Mutating a minibinder against a cyanobacterial SHOCT domain-containing protein

The surface covered by this 73-residue minibinder was a patch of helices and adjoining loops on a SHOCT domain-containing protein from Cyanophyceae. Every structure and outcome here was computed, and none was measured.

Target sequence: MERYQPNATPLTEADKAELQRLKQILERAVADGVLTAEEMTQIKRQINADGKVTFEELELYRQLVQEKINEGILVREIT

Starting binder: PSRLERRVMEKMELLAGLLFSDDEAREIARRAGSARAFTRAFGEQAERDGMSPAMRSAHDLMLRMLRAVEAAQ

Predicted starting complex, target first:
């Protein structure tokens, strides 16, 4: 029942707030079917903001962005 | 590479795209033929960029993914 290896730093309320901010940024960025280079820069800034990159952040990006690209309903602008 | 390794490398590519420029992430992906090579190339690029706390955190995630691949082989 216990996790094999719990996070070395438990998720704080600040970590949860960061995930919600990332979710909002991602949802706005993909709303019109195009992810711009400027929006990608904003996403990268948000993920880098507290010096932690978590599986939760990676999975959120995968679900809201990469999955939609794979389905053909989102196009990523590349610079 | 096995099906597991291919799926793990796809996640590694997503992670590199979040930490590095598009050019840097493409070069890592171009050089890497395995999860182990990808992890090494990621760490080398992170060191060239100064190994920010976010890059170190991402590299640790990548090492966990690599261990899962190697345990399955």
């Amino acid at each position: 029942m216990e996790r094999y290896q719990p996070n070395a730093t438990p998720l704080t309320e600040a970590d949860k707030a960061e995930l919600q901010r990332l979710k909002q940024i991602l949802e706005r960025a993909v709303a019109d079917g195009v992810l711009t280079a400027e929006e990608m820069t904003q996403i990268k800034r948000q993920i880098n903001a507290d010096g932690k990159v978590t599986f939760e952040e990676l999975e959120l990006y995968r679900q809201l962005v990469q999955e939609k690209i794979n389905e053909g309903i989102l196009v990523r602008e590349i610079t | 590479p096995s099906r597991l390794e291919r799926r793990v490398m796809e996640k590694m590519e997503l992670l590199a795209g979040l930490l590095f420029s598009d050019d840097e992430a493409r070069e890592i992906a171009r050089r890497a033929g395995s999860a182990r090579a990808f992890t090494r190339a990621f760490g080398e690029q992170a060191e060239r960029d100064g190994m920010s706390p976010a890059m170190r955190s991402a590299h640790d995630l990548m090492l966990r993914m690599l261990r899962a691949v190697e345990a399955a082989q």

All mutations were in the binder. Each mutant was compared with its parent, the best design up to that point.

The first mutant was p.Arg7Glu/p.Leu18Met, both in helix 1. Arg7 had no stable partner, while Leu18 lay against target Ile47 and Tyr61. Predicted affinity increased, and this became the parent. Glu7 rested against target Arg3 and hydrogen-bonded to the backbone of target Tyr4, and Met18 added target Leu58. An acid probably suited the neighbourhood of a target arginine better than a base did, although either mutation could have contributed.

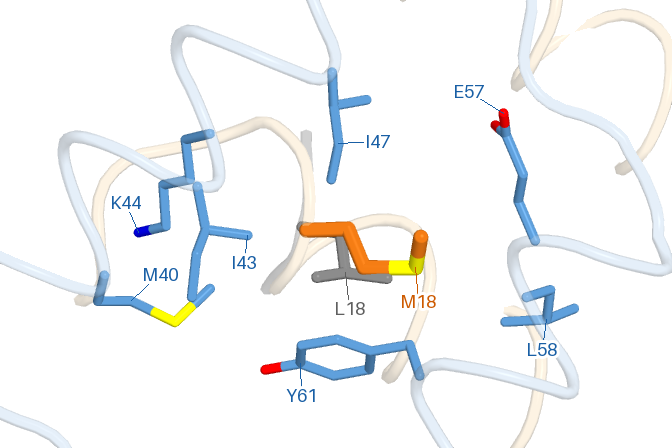
The p.Leu18Met site near target Ile47, Leu58 and Tyr61, with the old side chain gray, the new one orange and target residues blue. Each close-up shows one of several predicted models, with close polar atoms joined by dashes; some don't hold up in repeat predictions, and the text doesn't count them.

In p.Met18Tyr/p.Asp22Glu, the methionine had touched target Ile47, Leu58 and Tyr61, and the helix 2 aspartate had formed salt bridges with target Lys44 and Arg76. This was a far poorer predicted binder. Tyr18 reached target Leu22, Val53 and Glu57 but left Leu58, and Glu22 kept only the arginine bridge. The bulky ring may have displaced helix 1, since binder Lys11 lost packing too.

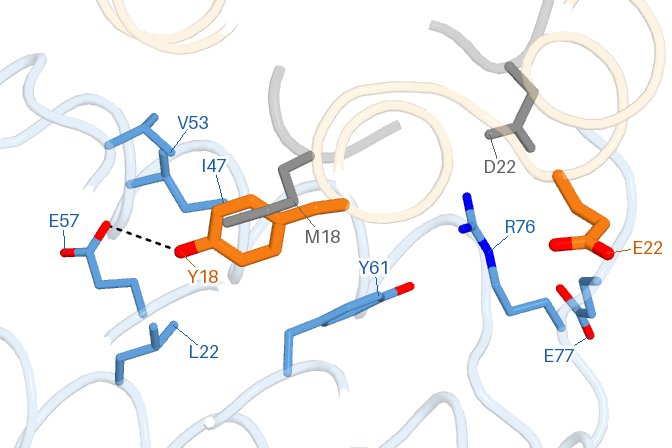
The p.Met18Tyr/p.Asp22Glu sites with target Ile47, Glu57, Tyr61 and Arg76.

Mutant p.Pro53Gln/p.Leu61Tyr changed two helix 4 residues that sat against target Gly51 and Phe55, respectively. Predicted affinity decreased sharply. Both contacts survived, and the binder's new Tyr61 added target Pro6 and Leu58, but helix 1 lost some packing. Crowding or loss of the proline's rigidity could have been responsible.

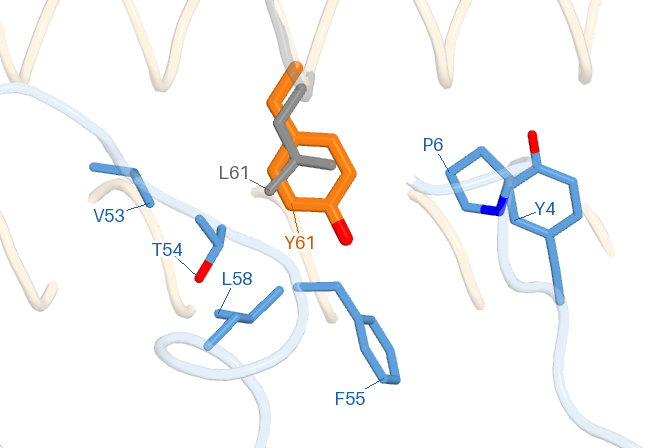
The p.Leu61Tyr site beside target Pro6, Phe55 and Leu58.

Next came p.Leu14Lys/p.Ser57Gln. Leu14, in helix 1, had nestled among target Leu58, Tyr61, Arg62 and Gln66, while Ser57, in helix 4, had hydrogen-bonded to the target's Val53 backbone. The mutant was a much poorer predicted binder and could not be placed reliably. Plausibly, lysine was repelled by target Arg62, and glutamine was too long for the serine's bond.

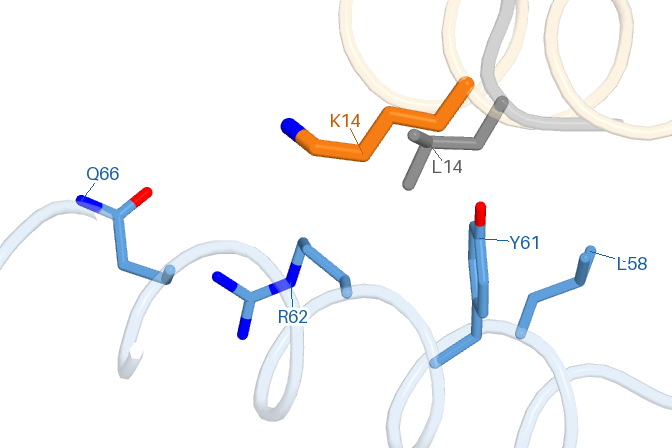
The p.Leu14Lys site among target Leu58, Tyr61, Arg62 and Gln66.

With p.Asp22Glu/p.Ser52His, the residues replaced were the aspartate bridging target Lys44 and Arg76 and a loop serine hydrogen-bonded to target Asn48. A large decrease in predicted affinity followed. Glu22 only grazed the arginine, and His52 found no lasting partner. These polar contacts may have depended on short side chains.

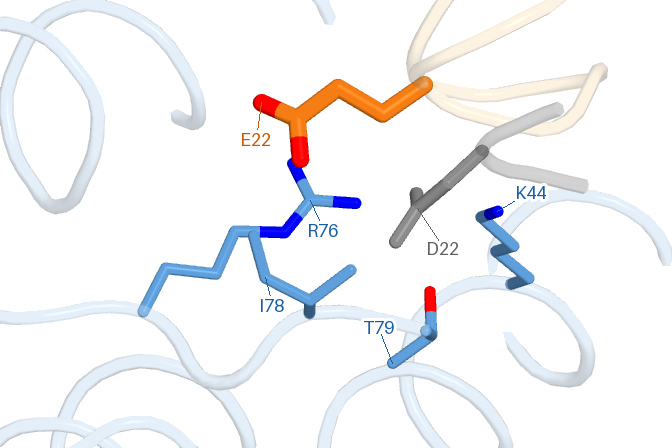
The p.Asp22Glu site with target Lys44 and Arg76.

The helix 1 pair p.Leu14Gln/p.Leu19Thr replaced the leucine beside target Arg62 and another that just brushed target Ile47 and Asn48. Predicted affinity decreased greatly, and no reliable binding mode emerged. Two polar substitutions probably cost too much hydrophobic surface.

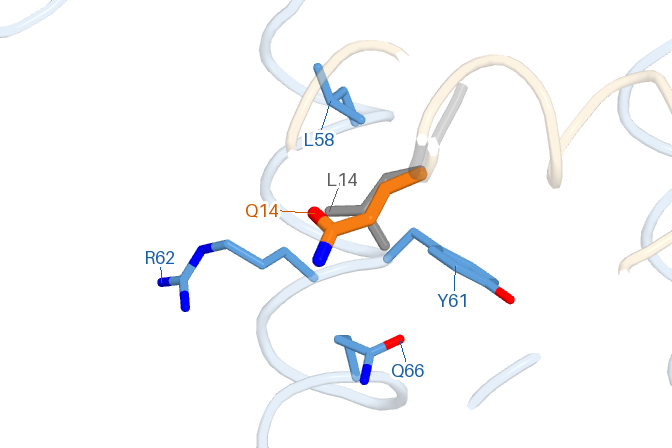
The p.Leu14Gln site, overlaid on the parent's pose, with target Tyr61 and Arg62.

In p.Pro53Asn/p.Ala54His, both original helix 4 residues had touched target Gly51, and the alanine also target Asn48. The mutant was a far poorer predicted binder. Those contacts remained, and His54 added a hydrogen bond to target Asn48, but binder Lys11 and Leu15 left target Leu58. Extra bulk or loss of the proline may have shifted the binder.

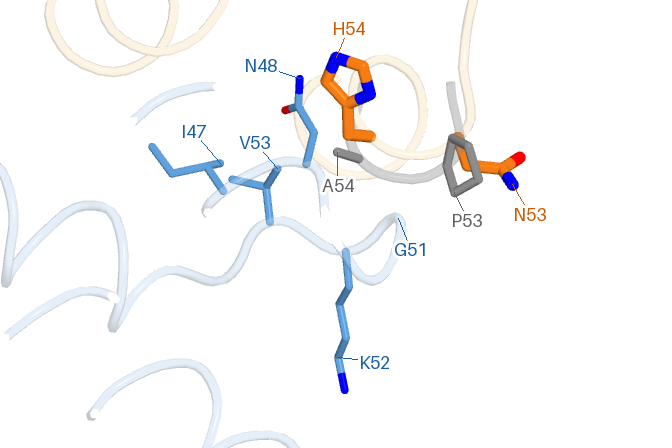
The p.Pro53Asn/p.Ala54His sites with target Asn48 and Gly51.

Mutant p.Gly17Tyr/p.Ala54Ser changed that alanine again, along with a helix 1 glycine skimming target Met40 and Lys44. Predicted affinity was essentially unchanged, and the parent stayed. Tyr17 made only glancing contacts. Ser54 hydrogen-bonded to target Asn48 while binder Ser52 stopped doing so, possibly an even trade.

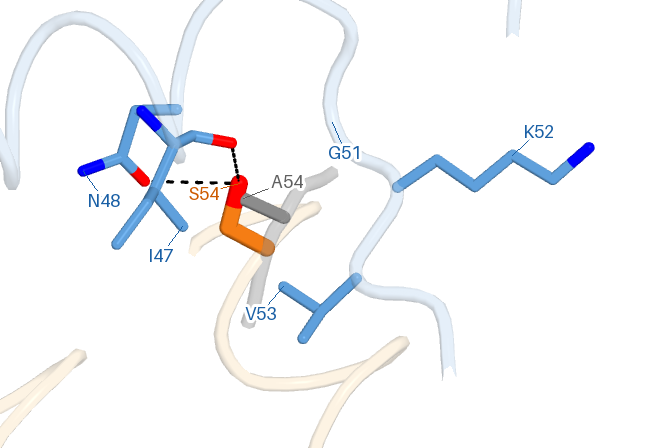
The p.Ala54Ser site with target Asn48 and Gly51.

In p.Leu14Phe/p.Met65Trp, aromatics replaced the leucine beside target Arg62 and a helix 4 methionine touching target Tyr4. The result was a far poorer predicted binder of uncertain placement. One or both rings may have been too large.

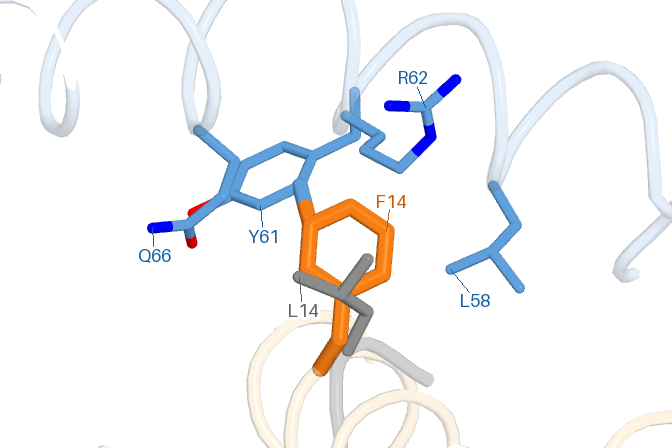
The p.Leu14Phe site among target Leu58, Tyr61, Arg62 and Gln66.

Then p.Met18Arg/p.Met65Ile replaced the methionines lying against target Ile47 and Tyr4, respectively. Predicted affinity decreased steeply, leaving no trustworthy complex. Burying the arginine's charge among hydrophobic residues was a likely cause.

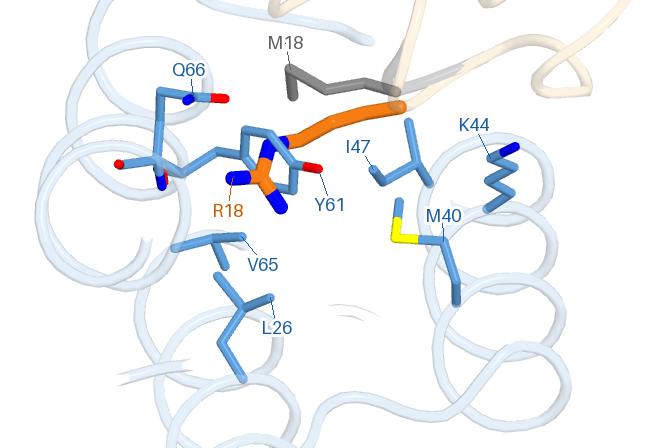
The p.Met18Arg site, overlaid on the parent's pose, with target Ile47 and Tyr61.

Mutant p.Glu7Asp/p.Leu61Arg altered the glutamate bonded to the target's Tyr4 backbone and the leucine on target Phe55. It was a much poorer predicted binder, without a dependable pose. Aspartate may have fallen short of the backbone, or arginine may have suited the aromatic patch badly.

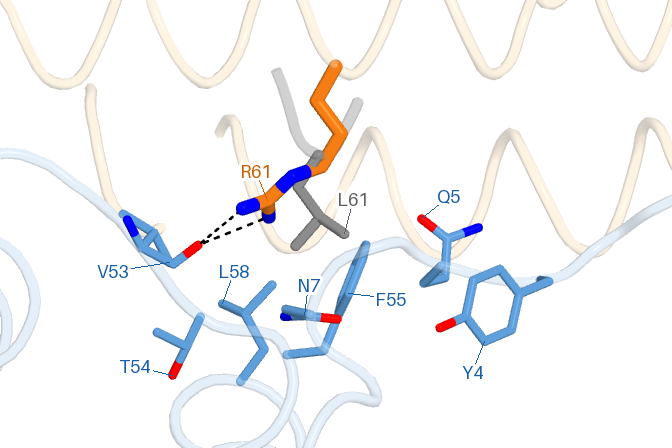
The p.Leu61Arg site near target Tyr4 and Phe55.

In p.Leu4His/p.Met18Tyr, the helix 1 leucine had touched target Glu2, Arg3 and Tyr4, and the methionine target Ile47, Leu58 and Tyr61. Predicted affinity decreased greatly. His4 kept only target Arg3, while Tyr18 gained neighbours and a backbone hydrogen bond to target Lys44. Both Tyr18 mutants fared badly, suggesting that extra contacts did not mean better fit.

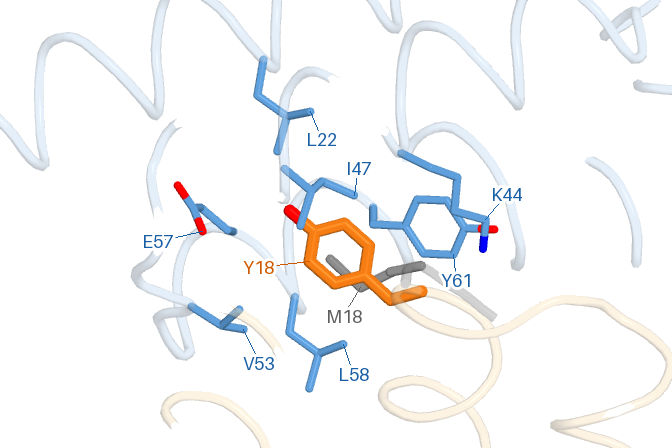
The p.Met18Tyr site with target Lys44, Ile47 and Tyr61.

With p.Arg3Pro/p.Leu14Ile, the changes fell on a helix 1 arginine salt-bridged to target Glu2 and the leucine beside target Arg62. Predicted affinity held about level, so the parent was kept. Pro3 had no stable partner, and Ile14 retained the leucine's neighbours. The bridge seemed dispensable, and a similarly sized aliphatic residue apparently sufficed.

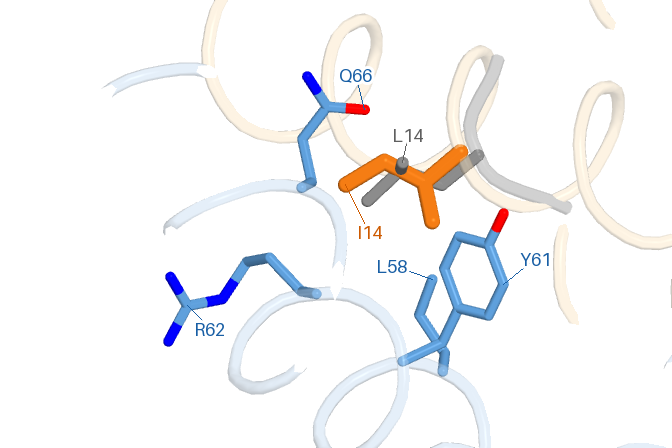
The p.Leu14Ile site among target Leu58, Tyr61, Arg62 and Gln66.

Mutant p.Met18Leu/p.Ala68Asp changed the methionine on target Ile47, Leu58 and Tyr61 and a helix 4 alanine touching target Tyr4. It was a better predicted binder and became the parent. The restored Leu18 gave up target Leu58, binder Gly17 gained a backbone hydrogen bond to target Lys44, and Asp68 hydrogen-bonded to target Tyr4. That last bond may have helped secure the target's N-terminal loop.

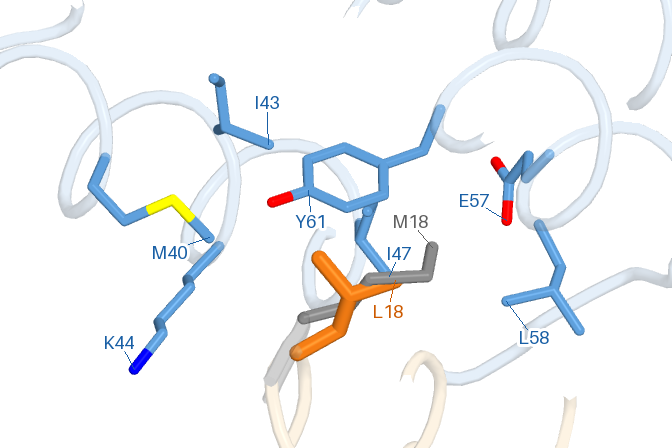
The p.Met18Leu site near target Ile47, Leu58 and Tyr61.

In p.Gly17Gln/p.Ala58Tyr, the glycine had bonded to target Lys44 and the helix 4 alanine had touched target Val53. Predicted affinity decreased sharply. Gln17 lost that bond, Tyr58 hydrogen-bonded to target Asn48, and binder Lys11 lost its salt bridge to target Glu59. Since position 17 had tolerated tyrosine in a mutant of the previous parent, bulk at 58 seemed the likelier problem.

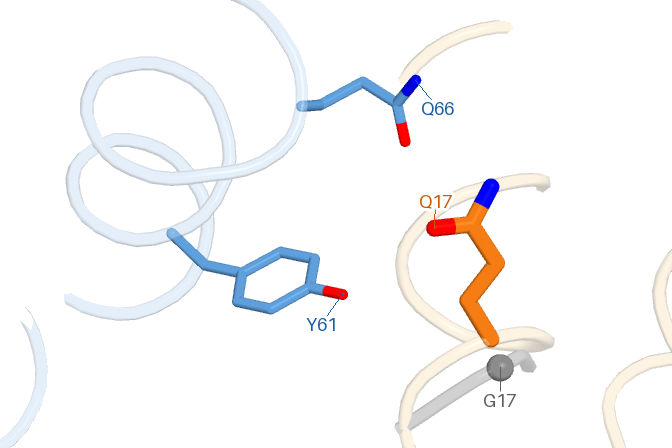
The p.Gly17Gln site with target Tyr61 and Gln66.

Next, p.Leu4Ile/p.Arg64Ser replaced a leucine on target Tyr4 and a helix 4 arginine grazing target Tyr4, Pro6 and Asn7. This was a comparable predicted binder and was not carried forward. Ile4 kept the tyrosine contact and Ser64 only brushed target Phe55, suggesting a peripheral role for position 64.

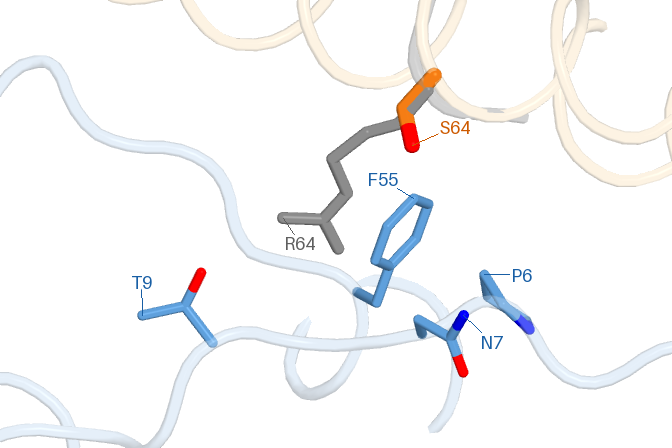
The p.Arg64Ser site with target Pro6, Asn7 and Phe55.

Mutant p.Ser57Tyr/p.Asp68Phe replaced residues hydrogen-bonded to the target's Val53 backbone and Tyr4, respectively. It was a far poorer predicted binder. The rings still touched those residues, but both bonds vanished, as did that of binder Glu7. Packing apparently could not substitute for them.

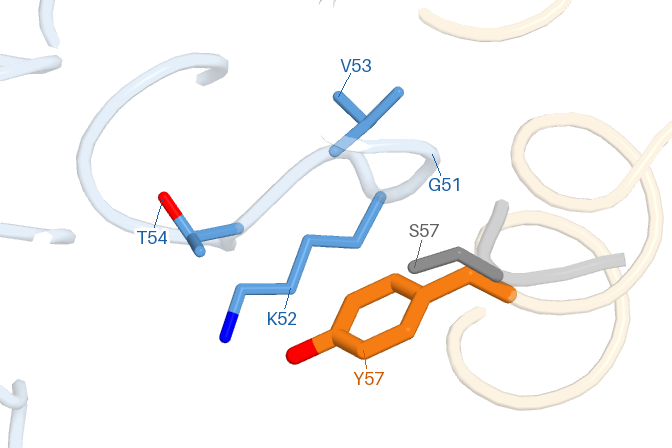
The p.Ser57Tyr site with target Lys52 and Val53.

In p.Leu61Lys/p.Met65Val, the old residues had touched target Phe55 and Tyr4, respectively. Predicted affinity decreased. Lys61 hydrogen-bonded to the target's Val53 backbone and Val65 added target Pro6 and Phe55. However, binder Lys11 lost target Phe55 and Glu59, which may have outweighed those gains.

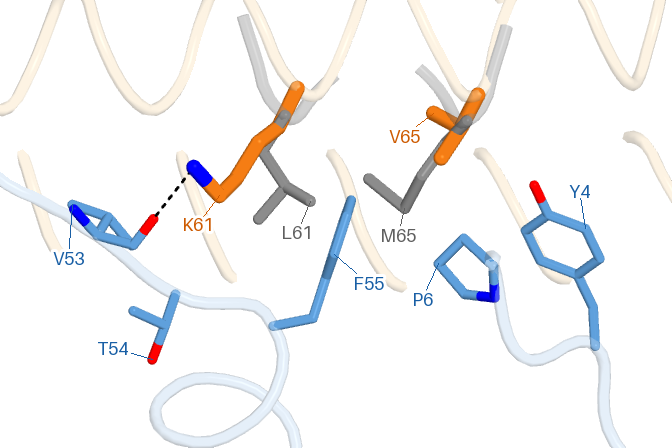
The p.Leu61Lys/p.Met65Val sites with target Tyr4, Val53 and Phe55.

The best design overall came from p.Met18Leu/p.Ala68Asp. It differed from the start only by p.Arg7Glu/p.Ala68Asp and was a far better predicted binder.

Final binder: PSRLEREVMEKMELLAGLLFSDDEAREIARRAGSARAFTRAFGEQAERDGMSPAMRSAHDLMLRMLRDVEAAQ

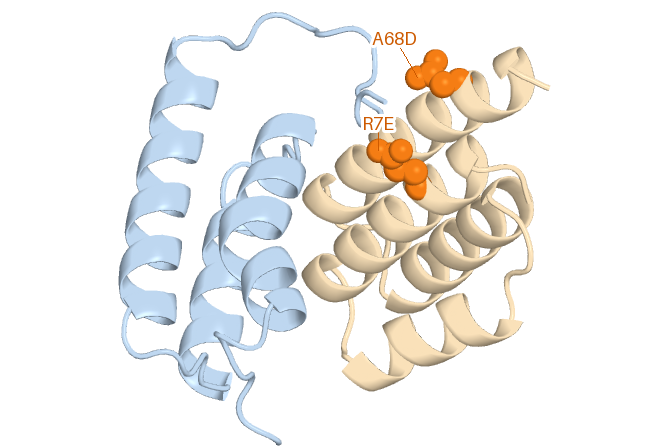
The whole final complex, with the target pale blue, the binder pale orange and side chains differing from the start as orange spheres.

The predictions favored medium-sized aliphatic binder residues at the hydrophobic centre: leucine or isoleucine at 14 against target Arg62 and Gln66, leucine or methionine at 18 against target Ile47 and Tyr61, and leucine at 61 against target Phe55. Around these they favored well-placed polar groups, with binder Glu7 and Asp68 bonding to target Tyr4, Ser57 to the target's Val53 backbone, and Asp22 to target Arg76. Mutations came in pairs, so individual blame remained an inference, but the predictions argued against positive charges or aromatic rings at binder positions 14, 18 and 61, a longer acid at 22, and bulky side chains at 54, 57 and 58.